# Holding a charged loop on a Pseudomonas DUF3850 protein

How do you grip a patch of protein that is already comfortable in water? Our target, a DUF3850 domain-containing protein from Pseudomonas, presents a loop with a lysine and an arginine side by side, flanked by strands that mix charged and greasy residues. A binder has to repay those charges for the water they lose, while finding enough nonpolar surface to hold.

Here is the target: MRKFKLKFKYDADDMNPKTLETDRSIKVGDAVELEDGFWYGVMEIRILKRDIQLILSKSSQDAEEAKLVMMQLLSD

We begin with this antibody Fv: VH: QVQLQQSGAELMKPGASVKISCKSTGYTYDLVILEWIKQRPGHGLEWIGEIELYSGETNYNEKFKGKATFTADTSSNTAYMQLSSLTFEDSAVYYCARFVYSRLRPSQFYWGQGTSVTVSS VL: DIVMTQSPSSLSASLGGRVTITCKASQDIDSVLGWYQHRPGKGPRLLIHYADLLQPGIPSRFSGGGSGRDYSFNISNLEPEDIATYYCLQMDGPDTFGGGTKLEIK

The two are predicted to dock like this:
Amino acid sequence: MRKFKLKFKYDADDMNPKTLETDRSIKVGDAVELEDGFWYGVMEIRILKRDIQLILSKSSQDAEEAKLVMMQLLSD
Amino acid sequence: QVQLQQSGAELMKPGASVKISCKSTGYTYDLVILEWIKQRPGHGLEWIGEIELYSGETNYNEKFKGKATFTADTSSNTAYMQLSSLTFEDSAVYYCARFVYSRLRPSQFYWGQGTSVTVSS
Amino acid sequence: DIVMTQSPSSLSASLGGRVTITCKASQDIDSVLGWYQHRPGKGPRLLIHYADLLQPGIPSRFSGGGSGRDYSFNISNLEPEDIATYYCLQMDGPDTFGGGTKLEIK
């Protein structure tokens, strides 16, 4: 089980989930479902001295949409 | 190639001050944190604190506030630690260590070879 | 300060063998813990961070685990280069080291 801090690049809101705890292996390009019921593409994983951060793309309704939205944003 | 180069050994008298340097070389990173660690003979390792090289932001172990002062010179990628009012308890090997982050490269954490400081009368 | 209790303080093992080193934190440190190798005449190097993340270039015979307050570090298939002192380091609060474990290989 690993704890990630969540950074919302596009959908920042005080009500967003702040962390994700999971035993899943997460890679850049994956989509994750959060407690808010939305899916987010993982744009970057920052392994820092004191925390591990997931930099998240725009919220989407499912994993496939989250990945497509993220790929469009990265191609900009 | 050497990524951290520490200054040479120092022989000092009680009451003096000493300044140790740690130069970071190699790839450019988005975040570079230089750590300072003390190792006395017969003792374990003690974290003195850290400085973020580019911002100059510092974080000190409370035990070493007033003893250690960190500075950085971003043009030379060098961090400095000054130890003031030296006593025999300051005799130790002082390590610098580097934590780095960049989007395009793996995070890394390396230690320098150490700088010996000997305080004797 | 968060106290790290590391054991054992020393151990001796055979080439090709396996050893386990443990660290117990005085409070939950949320797996923000590294394992360091300090060979004689060299600076320490980080082997594992976040309890179980093997660092780039470190052989897979090194591993770590644990959570909360209780952490372990393992070396399998011991080699002569593994003769060193090993430390845990918590980084959840102001950094503190364990007391170290001297490893000898007979």

Everything we will see is computed rather than measured: the structures are predictions, and each swap is judged by how a model rates the resulting interface. Numbering runs sequentially along each chain, without any antibody scheme.

The loop spans target L48 to D51. At the outset, heavy E35, heavy E50 and light D95 form salt bridges with target K49, and the latter two also reach target R50. Light Y50 lies along the loop, while CDR-H3 extends toward target E44. We compare each design with the reference, meaning the best design so far.

## The heavy chain's side of the loop

Our first design is heavy N59->Q/R103->Y. Heavy N59 only grazes target R50, and heavy R103 rests against target E44. Predicted affinity decreases. The glutamine and tyrosine make much the same contacts, but light Y50 loses its hold on target I47 and L48, while light H49 picks up contacts with the loop. That shift, or the loss of a positive charge beside a glutamate, may be the cost, though we cannot separate the two swaps.

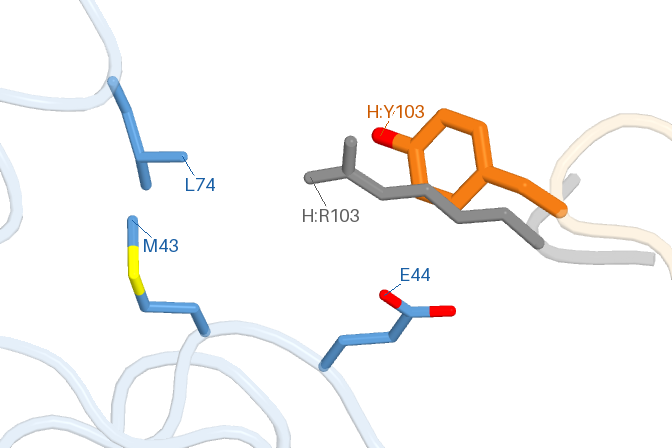
Heavy R103->Y near target M43, E44 and L74, with the old side chain in gray, the new one in orange and target residues in blue. Dashes in these pictures mark polar contacts in a single prediction; the text counts only contacts that most of the models share.

Next comes heavy E50->Q/F99->W. The glutamate pairs with target K49 and R50, and the phenylalanine sits against target L48 and K49. Here the model expects affinity to fall. The glutamine offers a hydrogen bond to K49 in place of the salt bridges, and the tryptophan keeps K49 but loses L48. Either loss could plausibly account for it.

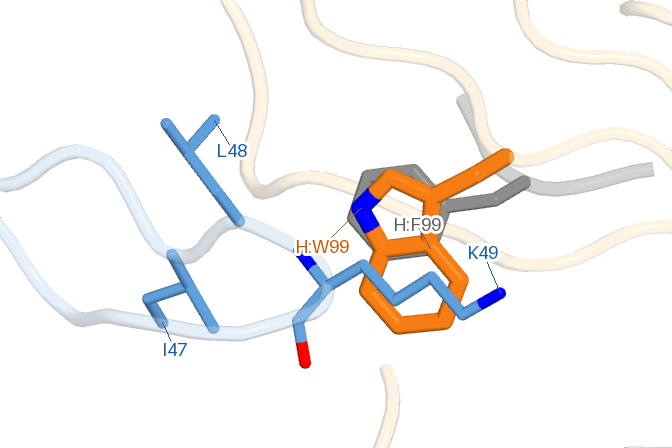
Heavy F99->W beside target I47, L48 and K49.

Now consider heavy F99->D/R103->Y, replacing that same ring against target L48 and K49 along with the arginine at target E44. Predicted affinity goes down, and the model cannot place the antibody reliably, so we have no new contacts to read. An aspartate might seem attractive near a lysine, but it is a poor partner for leucine. With heavy 103 changing too, that explanation remains a guess.

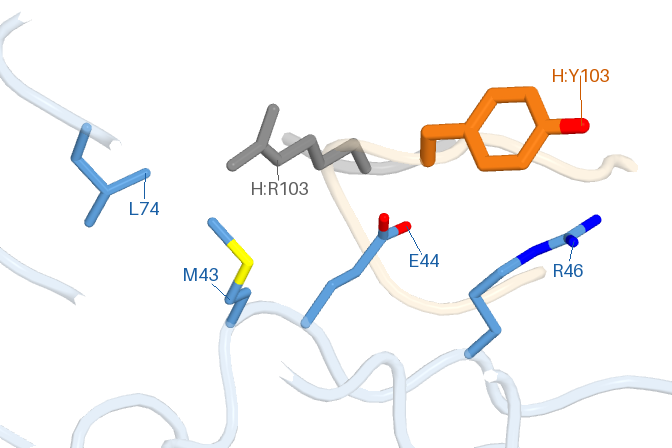
Heavy R103->Y with target M43, E44, R46 and L74.

Heavy Y101->F removes just a hydroxyl. The tyrosine hydrogen-bonds to target E44 and lays its ring against target R46 and L48. The result is a decrease in predicted affinity. Phenylalanine preserves the ring contacts but loses the hydrogen bond, which suggests that the hydroxyl matters. There are side effects as well: heavy R103 comes near the like charge of target R46, light Y50 slips off target L48, and light H49 and Y50 gain backbone hydrogen bonds.

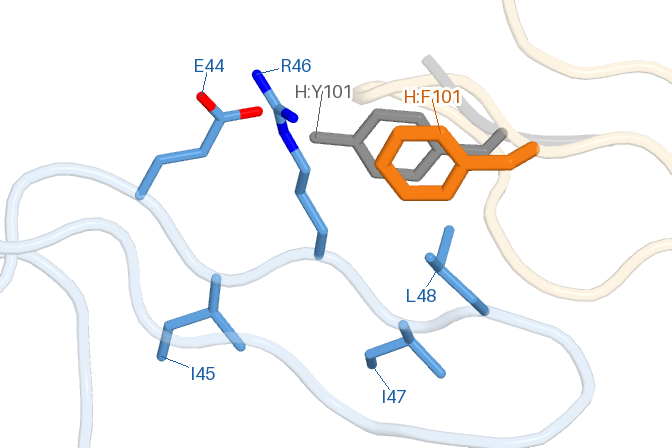
Heavy Y101->F alongside the target stretch from E44 to L48.

## Across the light chain

We cross over with the starting design still our reference. In light D30->Q, the outgoing aspartate forms a salt bridge with target K3 but also sits near the negative target E21. Predicted affinity holds steady. The glutamine merely brushes K3, so perhaps an attraction and a repulsion have disappeared together and roughly cancelled.

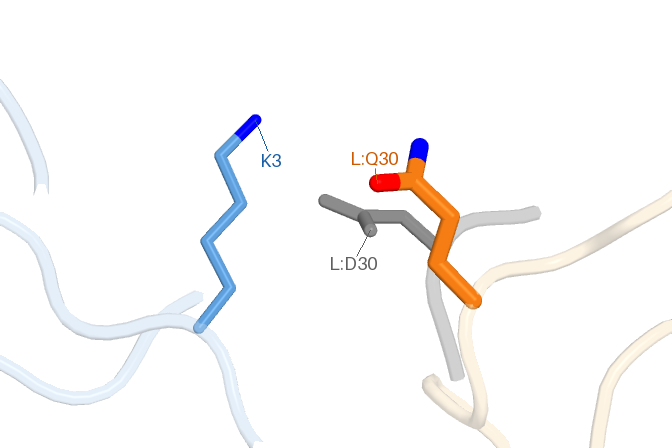
Light D30->Q next to target K3.

Then we have light L53->M/D92->Y. The leucine leans on target R2, and the aspartate has no lasting contact with the target. Predicted affinity increases, and this pair goes forward as the new reference. The flexible methionine settles against target I47, a natural hydrophobic partner, while the tyrosine just skims target R50. Both could help, and nothing here tells us how to divide the credit.

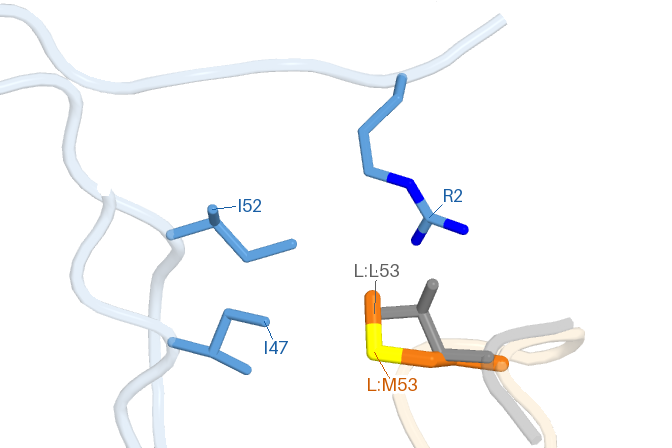
Light L53->M among target R2, I47 and I52.

What about light D95->R? This aspartate makes salt bridges with both target K49 and R50. Predicted affinity drops sharply, and no trustworthy bound arrangement emerges. The likely reason is electrostatic: we have taken away a counter-charge and aimed a long positive side chain at a positive loop.

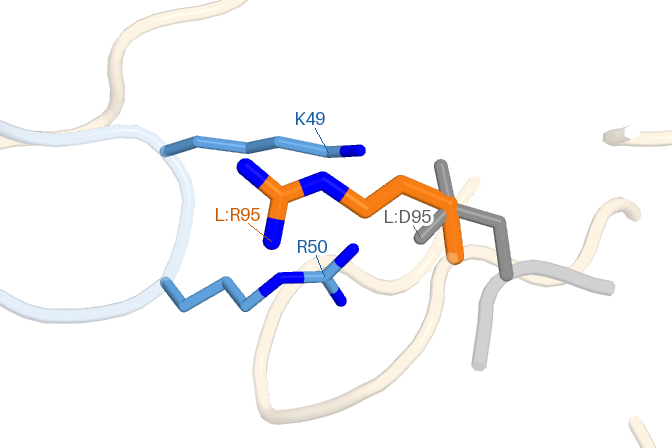
Light D95->R, overlaid on the earlier design's pose, with target K49 and R50.

Close by is light M91->W. The methionine lies against target K49, and its backbone hydrogen-bonds to target R50. This design has lower predicted affinity. Tryptophan retains both interactions, so the contacts do not explain the decrease, although a bulky, rigid ring may fit here less comfortably than a pliable chain.

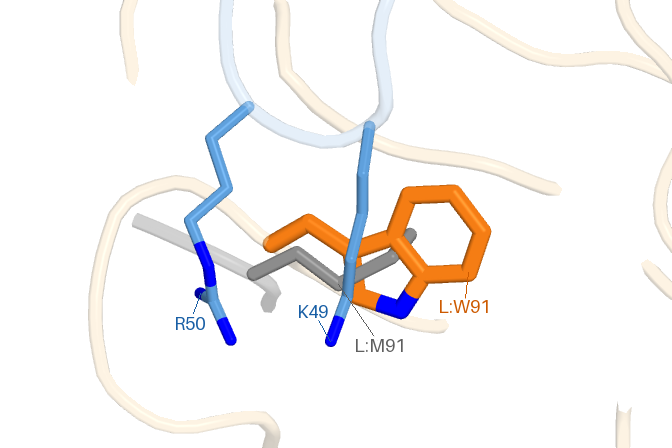
Light M91->W beside target K49 and R50.

Light H49->S takes us into the framework, where the histidine hydrogen-bonds to the backbone of target K49. We see essentially no change in predicted affinity, and the reference stays. Serine makes no persistent contact, while light M53 gains one with target R2. The histidine's bond appears dispensable, or at least easy to offset.

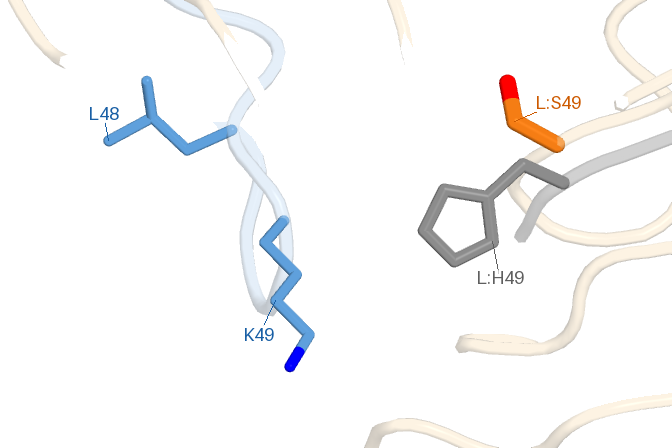
Light H49->S near target L48 and K49.

## CDR-H3 and the flanking strands

Back on the heavy chain, we try F109->W, where the phenylalanine has no regular contact with the target. Up goes the predicted affinity, and we carry the swap into the reference. The larger ring now reaches target K49. A lysine has a long hydrocarbon stem beneath its charge, and tryptophan probably supplies extra cover for it while the surrounding acids keep their salt bridges.

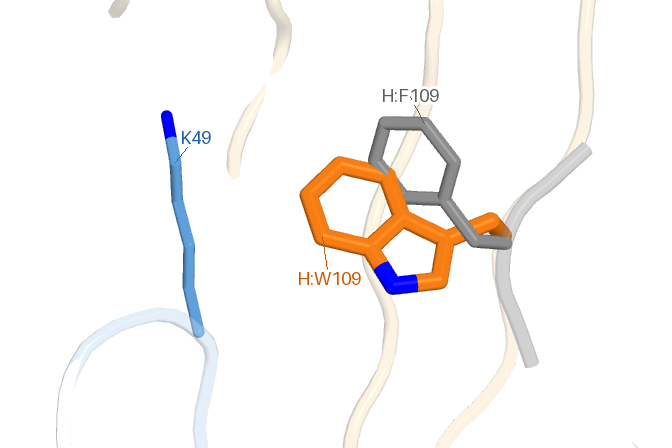
Heavy F109->W with target K49.

Heavy R103->K exchanges the arginine resting on target E44 for the other long, basic residue. Predicted affinity is about the same, so we keep arginine. Lysine rests on E44 too, suggesting that nothing specific to arginine is required here.

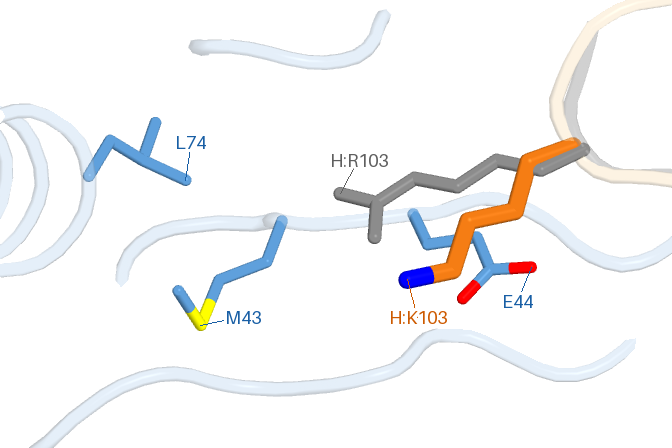
Heavy R103->K near target M43, E44 and L74.

We return to the aspartate paired with target K3, this time with light D30->W. The model predicts an increase in affinity, giving us a new reference. Tryptophan spreads across target M1, K3 and E21. Around it, light Y92 gains a hydrogen bond to K3, light H49 closes against target K49, and light Y50 gains a backbone bond to target R2 while easing off target R50. Since glutamine removed the same charge without benefit, the gain probably comes from the broad ring and these accompanying adjustments.

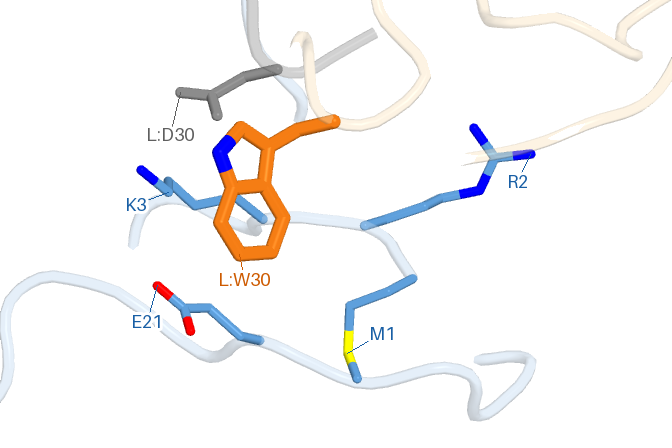
Light D30->W against target M1, R2, K3 and E21.

## The loop backbone and the periphery

Now take light Y50->N. The tyrosine nestles against target I47, L48, D51 and I52, hydrogen-bonds to the target backbone from L48 through D51, and makes a backbone bond to target R2. There is a large decrease in predicted affinity, with no dependable pose to inspect. Asparagine can form hydrogen bonds, but it presumably lacks the reach and surface to serve this whole loop.

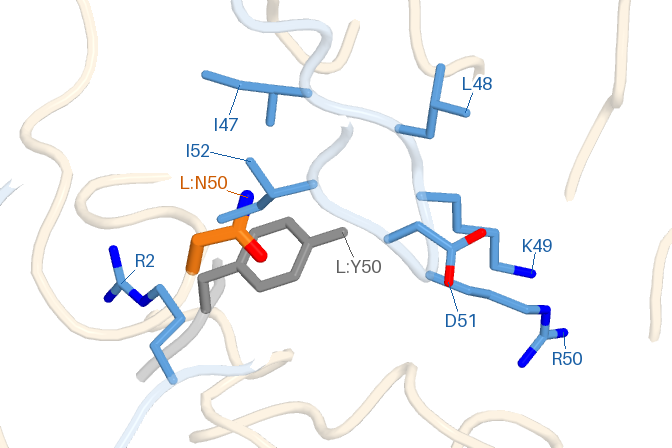
Light Y50->N with target R2 and the stretch from I47 to I52.

In light G93->N, we replace a glycine whose backbone hydrogen-bonds to target R50. Predicted affinity hardly moves, and the swap is left behind. The asparagine only glances off R50, while light Y50 regains contact with it, perhaps compensating. Farther away, heavy R103 leaves target E44 and approaches target R46 with no evident net cost.

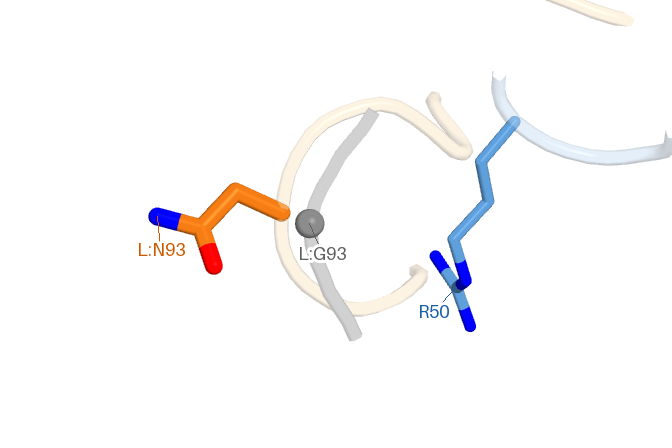
Light G93->N next to target R50.

The next design combines heavy D30->E/light Y50->N. The heavy-chain aspartate makes no sustained contact with the target, and the tyrosine is the one we just saw lining the loop. Predicted affinity falls steeply. This time we have a pose: the glutamate stays clear of the target, and the asparagine keeps only the backbone bond to target R2 and contact with target I52. Light H49 shifts its hydrogen bond to target L48 and light M53 reaches I52, but the tyrosine's network is gone. Given the similar fall with light Y50->N alone, that loss is the probable cause.

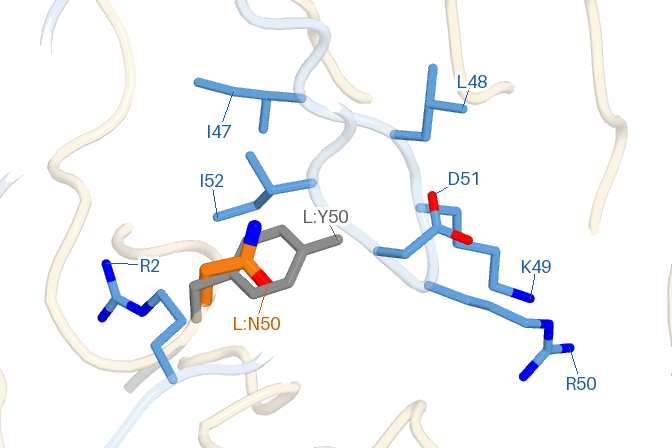
Light Y50->N in the paired design, with target R2 and I47 through I52.

We can also look at heavy D30->E by itself, again starting from an aspartate that stands apart from the target. Predicted affinity is effectively unchanged. The glutamate finds no partner either, and heavy R103 lets go of target E44 without apparent penalty. This supports attributing the previous decrease to the light-chain swap.

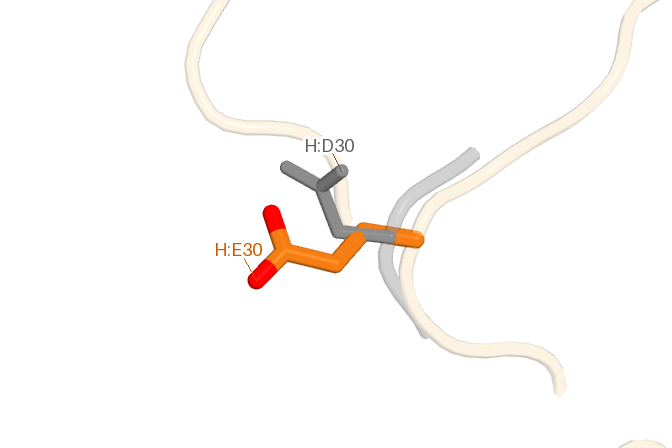
Heavy D30->E, with no target residue near enough to be drawn.

## The assembled interface

The best design overall carries heavy F109->W and light D30->W/L53->M/D92->Y. Its predicted affinity is far higher than that of our starting antibody, although the modelled interface is only moderately confident and real binding remains unknown.

Its sequence is: VH: QVQLQQSGAELMKPGASVKISCKSTGYTYDLVILEWIKQRPGHGLEWIGEIELYSGETNYNEKFKGKATFTADTSSNTAYMQLSSLTFEDSAVYYCARFVYSRLRPSQWYWGQGTSVTVSS VL: DIVMTQSPSSLSASLGGRVTITCKASQDIWSVLGWYQHRPGKGPRLLIHYADMLQPGIPSRFSGGGSGRDYSFNISNLEPEDIATYYCLQMYGPDTFGGGTKLEIK

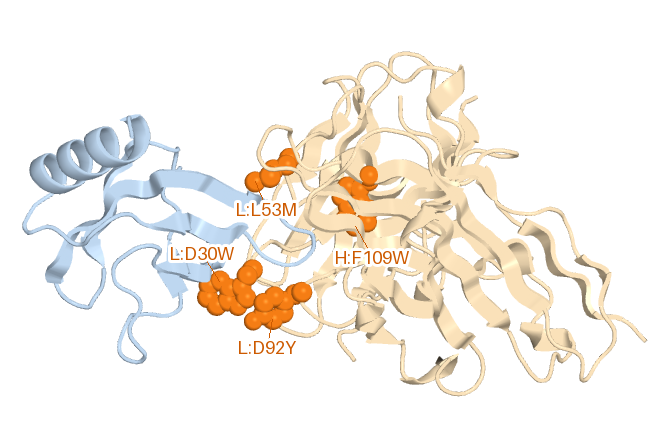
The whole final complex, with the target in pale blue, the binder in pale orange and side chains that differ from the start as orange spheres.

## What this target wants

The predictions favor meeting target K49 and R50 with acids and surrounding them with nonpolar surface. Heavy E35, heavy E50 and light D95 supply the charge, with light D95 the most directly tested. Heavy F99, heavy W109 and light M91 enclose the lysine. Along the loop's backbone, the model strongly favors tyrosine at light 50, and at heavy 101 it prefers a ring with a hydroxyl for target E44.

At the edge, the predictions favor a broad aromatic at light 30, over target M1, K3 and E21, together with the pairing of light M53 and Y92. Heavy 103 accepts either arginine or lysine, and heavy 30, light 49 and light 93 tolerate the swaps we tried.

They argue against a positive charge at light 95, a small polar residue at light 50 and extra bulk at light 91. More tentatively, since those swaps came in pairs, they discourage neutralizing heavy E50 or replacing heavy F99. Added size seems to pay where it reaches uncovered target surface and leaves the loop's charged and backbone partners in place.